A histidine on a target helix, set among arginines and a lysine, marked the site where a nanobody was modelled against a WGR domain-containing protein from Methylothermaceae. However plausible, the structures and binding effects described here were all computed, not measured.

Target sequence: MDTDAWVKLRWEKESRYYEAHLHQDLWGEWIVTRVWGRRGGRLGRVLHVPCPSRADGMKLLRQIDRTRQRHGYRCVRIDGPYSVNSG

Starting nanobody: EVQLQESGGGLVQAGGSLRLSCAASGRTSSILSMGWFRQAPGKEREFVAEIDFEEDDTYYADSVKGRFTISRDNAKNTVYLQMNSLKPEDTAVYYCAAEILSPDRPEYWGQGTQVTVSS

Structure prediction before any mutation:
């Protein structure tokens, strides 16, 4: 929600996709959930990375974003407040 | 925590081949990618090759494309750099690097292995 400022990013490259979701579990613990696979495929991989804080989760999102861009992915969707350190 | 150990460096004549290995140990399940960088004396460390562990895609510096091949052994968390058609300008210390998903320390490096290509 807005007070928790969950963030979802999606990148695509050819037939491939990669998503990263910064959100919280039932106990309020921050998690980065990563999902990747091929578009039109039935199964992707899903991994959850617990984070000590939202700030740490944002660092992970920025790291993933840099790596996806370095590997030729293009960000195609952003849900929630997100910015690369452009300033 | 990830530890990286390179091996396979040495002296080789121009036109020859070498195969570098990098074994990863520790918390290897969080590795996103592994790769190789190199540094010649007095120069900046430069990217050589990388393999994305999640997509298995490979990436190369222009100066090594067609000559070097990065691959991995899934059973051992080991990556290899096959270096063919070596040139004197490939002479450098080669460093294995791993990127792990971490808010604190996302990059880990090996100690390096010397590759010397004589003319």
């Amino acid at each position: 929600m807005d007070t928790d400022a969950w963030v979802k990013l999606r990148w695509e490259k050819e037939s491939r996709y990669y998503e990263a979701h910064l959100h919280q579990d039932l106990w309020g613990e921050w998690i980065v959930t990563r999902v990747w696979g091929r578009r039109g495929g039935r199964l992707g991989r899903v991994l959850h990375v617990p984070c000590p804080s939202r700030a740490d989760g944002m660092k992970l999102l920025r790291q993933i974003d840099r790596t996806r861009q370095r590997h030729g992915y293009r960000c195609v969707r952003i849900d929630g407040p997100y910015s690369v350190n452009s300033g | 925590e990830v530890q990286l150990q390179e091996s396979g460096g040495g002296l080789v004549q121009a036109g020859g081949s070498l195969r570098l290995s990098c074994a990863a140990s520790g918390r290897t399940s969080s590795i996103l990618s592994m790769g190789w960088f190199r540094q010649a004396p007095g120069k900046e460390r430069e990217f050589v090759a990388e393999i994305d562990f999640e997509e298995d895609d490979t990436y190369y510096a222009d100066s090594v494309k067609g000559r070097f091949t990065i691959s991995r052994d899934n059973a051992k968390n080991t990556v290899y750099l096959q270096m063919n058609s070596l040139k004197p300008e490939d002479t450098a210390v080669y460093y294995c690097a791993a990127e792990i998903l971490s808010p604190d320390r996302p990059e880990y490096w090996g100690q390096g292995t010397q590759v010397t290509v004589s003319s």

With each chain numbered sequentially rather than by an antibody scheme, that histidine was H71. The binder's acidic CDR2 met it and the nearby basic residues, while CDR3 lay along the helix around target L60 and Q63. Each trial was made from, and compared with, the best design so far, termed the template.

Trial 1 combined E54D in CDR2 with E107D in CDR3. Binder E54 had hydrogen-bonded to target Y18, rested against Y18 and W36, and formed a salt bridge with R34; binder E107 had no stable contact. Carrying both substitutions, the nanobody was predicted to bind more strongly and became the template. D54 kept those interactions and added backbone hydrogen bonds to target W36 and R45, whereas D107 remained unengaged. The shorter acid at 54 may have fitted more closely, although neither substitution was tested alone.

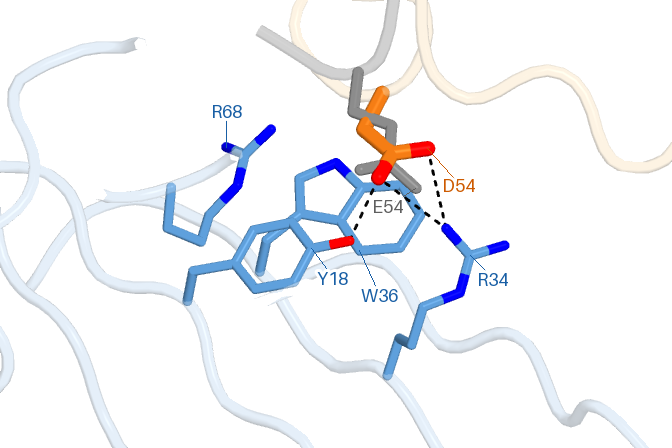
E54D beside target Y18, R34, W36 and R68, with the old side chain gray, the new one orange and target residues blue. Throughout, dashed lines are the polar contacts of just the one model drawn; the text follows the consensus of the predictions, so the two can differ.

Trial 2 introduced D57S and Y59V in CDR2. Binder D57 had paired with target K13 and R16, and binder Y59 had hydrogen-bonded to K13 and leaned on H71. The substitutions greatly reduced predicted affinity. Both new residues contacted target H71, but the links to K13 and R16 disappeared, as did the hydrogen bond from binder D52 to H71. These polar losses probably outweighed the gains.

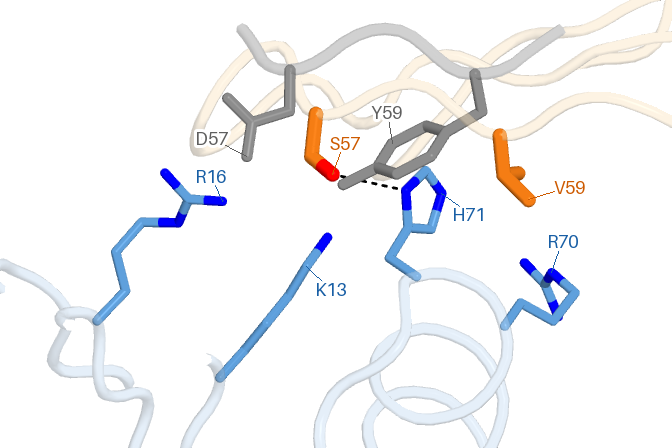
D57S and Y59V with target K13, R16, R70 and H71.

Trial 3 made D54V, replacing the acid that met target Y18, R34 and W36. This variant's modelled engagement with the target faded sharply. No reliable pose emerged, plausibly because valine could neither balance the arginine's charge nor accept the tyrosine's hydrogen bond through its side chain.

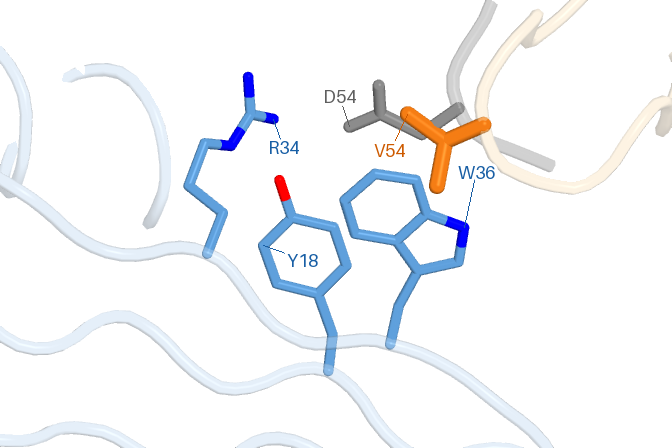
D54V with target Y18, R34 and W36.

Trial 4 made S102G in CDR3, where the serine backbone had hydrogen-bonded to target Q63. Binding was computed to be weaker than that of the template. The glycine only grazed target R70, while binder D57 and Y59 lost target K13 and binder L101 lost target R34. A more flexible loop may have let the whole nanobody shift.

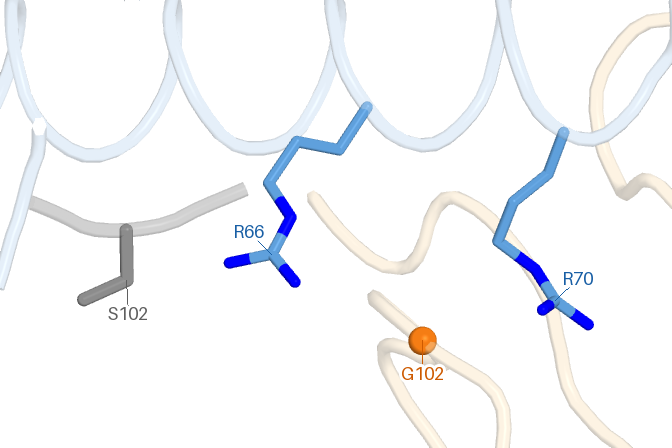
S102G near target R66 and R70, with the old binder superimposed on the new pose.

Trial 5 made E55D in CDR2. The glutamate had formed salt bridges with target R16 and R68 and lain against Y73, hydrogen-bonding to it. With E55D, the nanobody was predicted to be a stronger binder, and it became the template. D55 retained just the hydrogen bond to Y73, while binder Y59 gained one to the backbone of target H71. The shorter side chain may have let CDR2 settle better, but the contacts alone did not explain the gain.

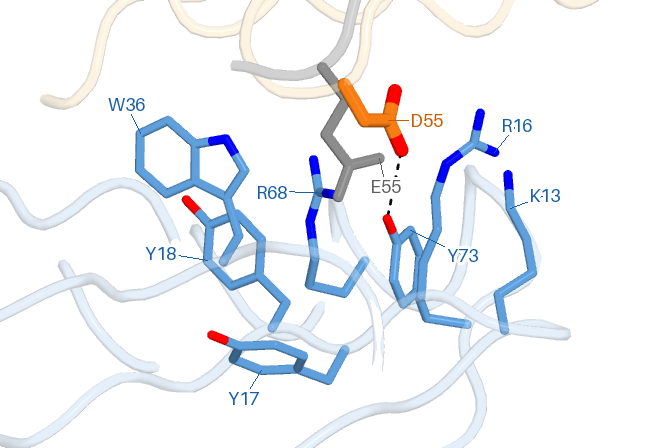
E55D among target residues including R16, R68 and Y73.

Trial 6 made E99Y in CDR3, where the glutamate had hydrogen-bonded to target Q63 and T67 and paired with R70. The substitution lowered expected affinity considerably. The tyrosine merely lay against R70, and the loop rearranged: binder P103 reached target R66 and R70, while binder L101 left target R34 and V49. Lost charge, perhaps compounded by added bulk, was the likely cause.

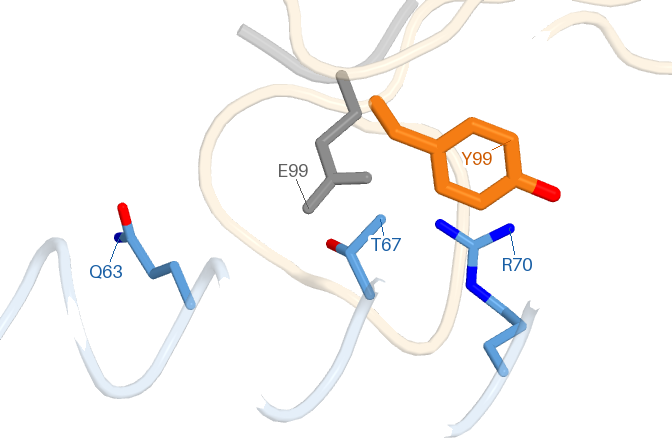
E99Y with target Q63, T67 and R70.

Trial 7 made L101K in CDR3, at a leucine nestled among target R34, V49, L60 and I64. Predicted engagement fell steeply, and the nanobody could not be placed with confidence. This largely nonpolar patch presumably disfavored a buried positive charge, especially beside an arginine.

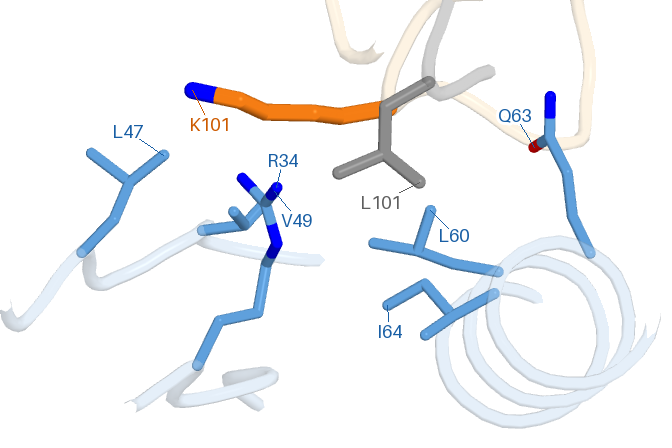
L101K with target R34, L47, V49, L60, Q63 and I64.

Trial 8 made E99S, exchanging the partner of target Q63, T67 and R70 for a small polar residue. Modelled binding was far weaker than the template's, with no dependable pose. Since small and large neutral replacements both fared poorly, the charge and reach of glutamate appeared to matter.

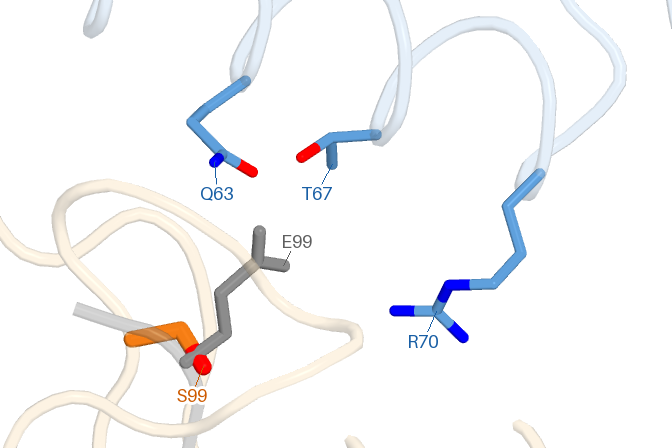
E99S with target Q63, T67 and R70.

Trial 9 combined P103I and P106V in CDR3. Binder P103 had rested on target D56, K59 and L60, and binder P106 had only brushed target Q63. Carrying both, the nanobody was predicted to bind much like the template, which was retained. I103 kept D56 and L60 but not K59, while binder V106 and L101 settled against Q63. Small gains and losses may have cancelled.

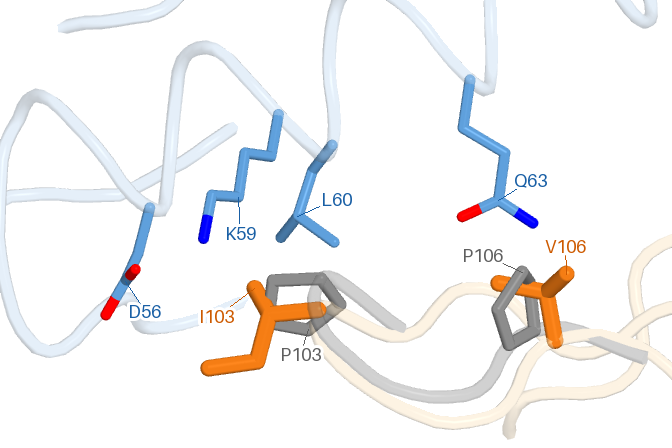
P103I and P106V with target D56, K59, L60 and Q63.

Trial 10 made I100L, at a CDR3 residue whose backbone hydrogen-bonded to target Q63. The substitution was about neutral for computed affinity and was not kept. The bond persisted, as might be expected when a main-chain contact is given a similar side chain.

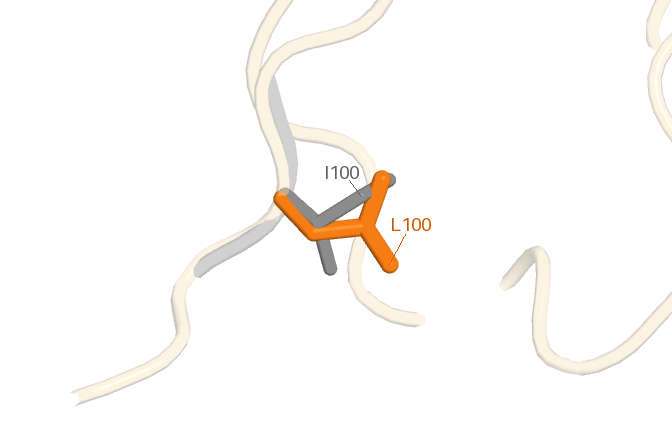
I100L, with no target residue near enough to be drawn.

Trial 11 paired F53W in CDR2 with P103I. Binder F53 had no lasting contact, whereas the proline touched target D56, K59 and L60. Predicted engagement remained roughly steady, and the template stood. W53 found no stable partner, I103 traded target K59 for P52, and binder L101 again reached target Q63. Both positions seemed tolerant of these hydrophobic replacements.

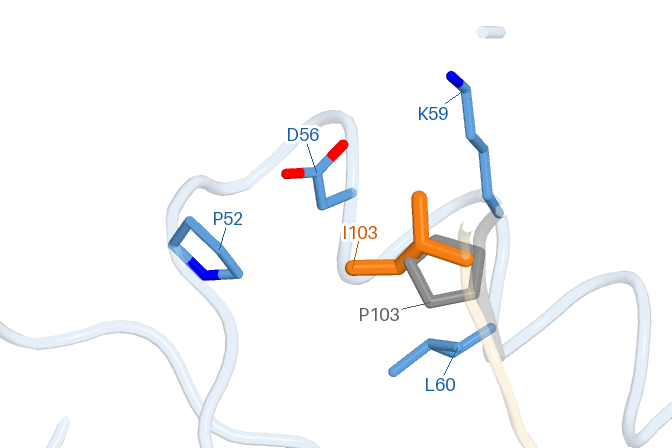
P103I with target P52, D56, K59 and L60.

Trial 12 made D52E in CDR2. The aspartate had formed a salt bridge with target R68 and sat against H71, hydrogen-bonding to it. The variant's binding was computed to be much weaker than the template's, and no trustworthy pose was found. Because the charge was unchanged, the extra methylene probably misplaced the carboxylate.

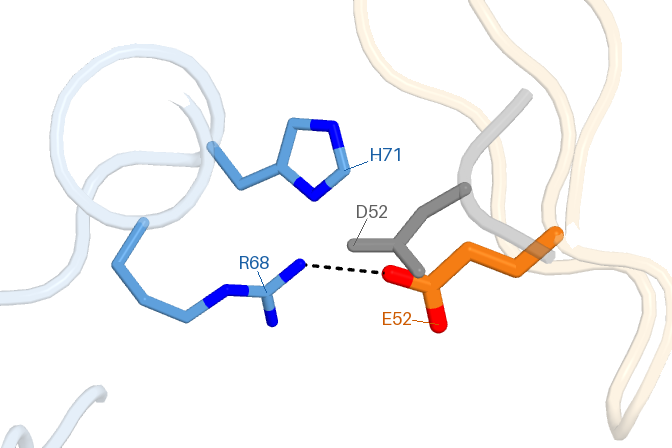
D52E with target R68 and H71.

Trial 13 made D52G, removing the side chain that met target R68 and H71. With glycine there, the nanobody was predicted to be a far weaker binder. Its placement was uncertain, consistent with the aspartate supplying useful interactions as well as fitting the space.

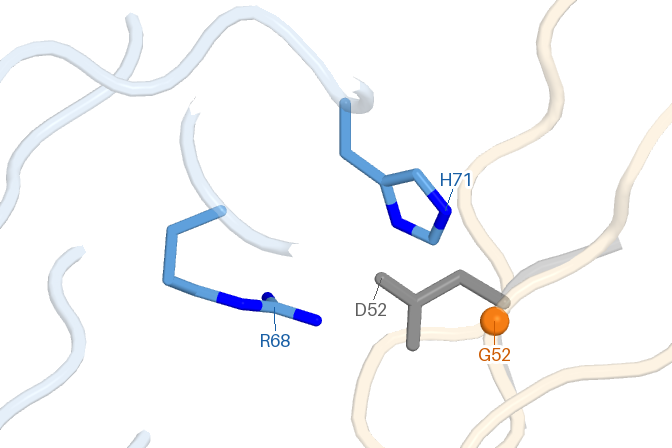
D52G with target R68 and H71.

Trial 14 made D52I, putting a branched hydrocarbon in place of the same partner of target R68 and H71. The substitution severely reduced modelled affinity and left no credible pose. Nonpolar bulk apparently could not stand in for a precisely placed acid.

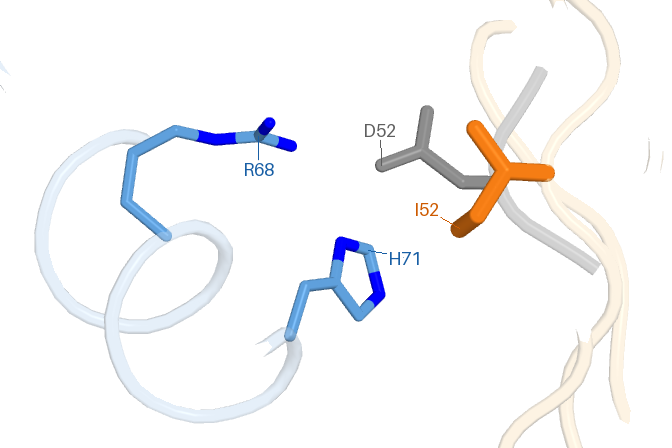
D52I with target R68 and H71.

Trial 15 combined E50S in CDR2 with E99T. Both glutamates had paired with target R70; E50 also hydrogen-bonded to and touched target H71, and E99 bonded to target Q63 and T67. Predicted engagement dropped sharply, without a reliable pose. Depriving R70 of both acids was a plausible cause, but other changes at 99 had been very costly alone, so the role of E50S remained unresolved.

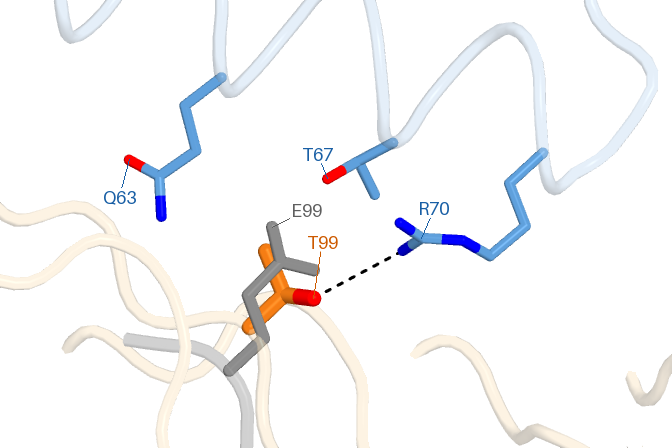
E99T with target Q63, T67 and R70.

Trial 16 introduced I100Y and L101Y. The backbone of binder I100 had bonded to target Q63, and binder L101 had contacted target R34, V49, L60 and I64. Computed binding was far below that of the template. Y100 kept its backbone bond, but Y101 touched only L60; binder E99 and S102 lost their bonds to Q63, and binder P103 left target D56. The ring at 101 was perhaps too large for the patch, though its effect was not isolated.

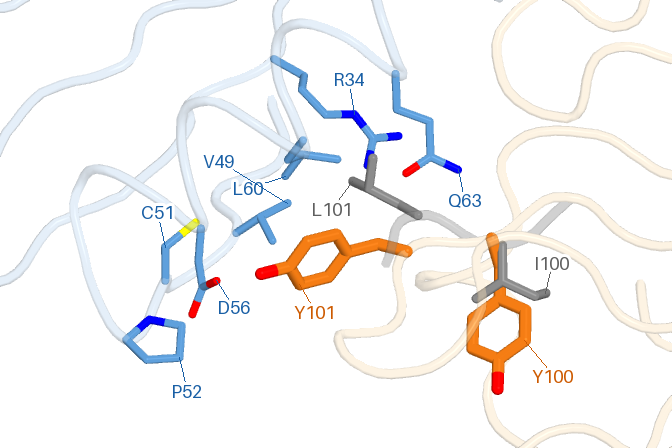
I100Y and L101Y among target residues including R34, V49, L60 and Q63.

Trial 17 combined D54S and D55N, at the binder acids that met target Y18, R34 and W36, and target Y73, respectively. Carrying both, the nanobody was expected to bind much more weakly, and its position could not be established. Both replacements could still form hydrogen bonds, so the loss of negative charge near a basic surface was the likely reason.

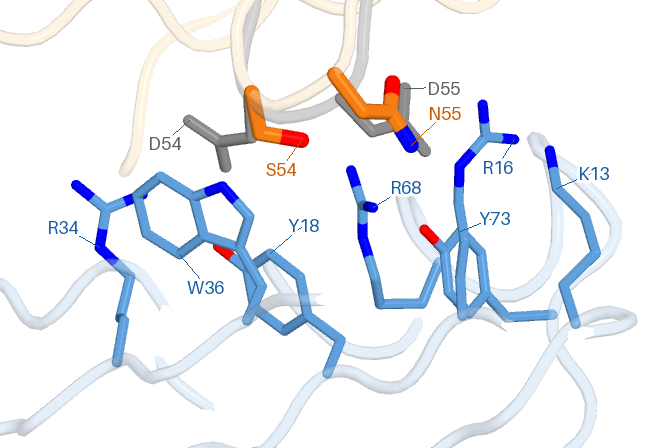
D54S and D55N superimposed on the earlier design's pose, with target residues including Y18, R34, W36 and Y73.

Trial 18 made S33V in CDR1, where the serine had made only glancing contact with target R70 and H71. The substitution enhanced predicted affinity and was kept. The valine lay against H71, while binder E50 ceased to pack there but retained its hydrogen bond. A small nonpolar side chain probably covered the histidine ring better.

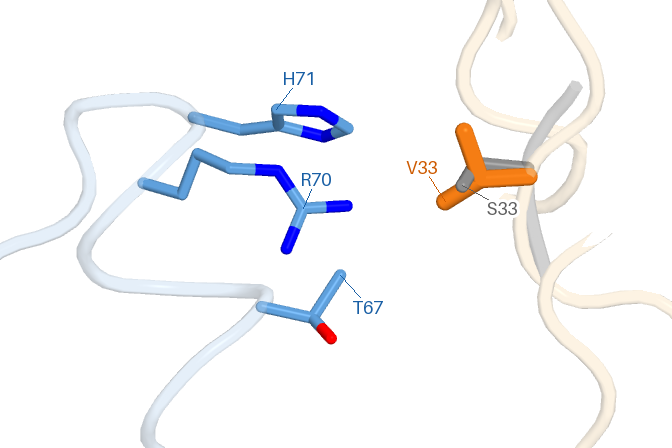
S33V with target T67, R70 and H71.

The best design overall carried S33V, E54D, E55D and E107D. It was predicted to bind far better than the starting nanobody, through a confidently modelled interface in which binder D55 also paired with target R68.

Final nanobody: EVQLQESGGGLVQAGGSLRLSCAASGRTSSILVMGWFRQAPGKEREFVAEIDFDDDDTYYADSVKGRFTISRDNAKNTVYLQMNSLKPEDTAVYYCAAEILSPDRPDYWGQGTQVTVSS

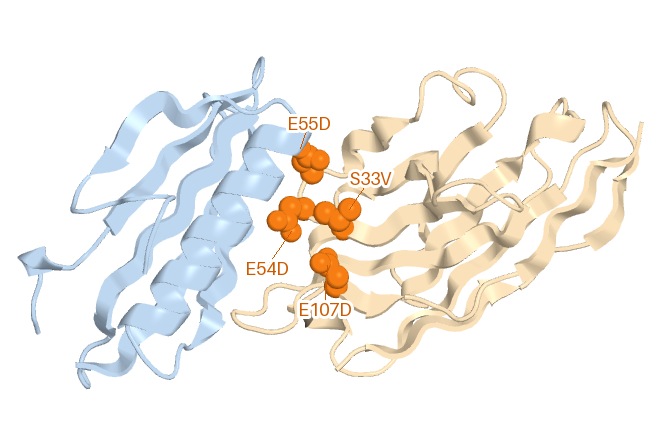
The final complex, with the target pale blue, the binder pale orange and side chains that differ from the start shown as orange spheres.

Taken together, the predictions favored a binder that met this basic surface with acids of suitable length. These were aspartate at 52 for target R68 and H71, at 54 for target Y18, R34 and W36, and at 55 for target R68 and Y73, with glutamate at 99 for target Q63, T67 and R70. They also favored keeping binder E50, D57 and Y59, although these were changed only in paired substitutions. The preferred nonpolar contacts were modest in size: leucine at 101 against target V49, L60 and I64, and valine at 33 against target H71.

Binder positions 53, 100, 103 and 106 accepted some hydrophobic replacements without predicted gain. The predictions argued against neutralizing the interface acids, lengthening or removing the side chain at 52, placing a positive charge or probably a large ring at 101, and putting glycine at 102, where the CDR3 backbone met target Q63.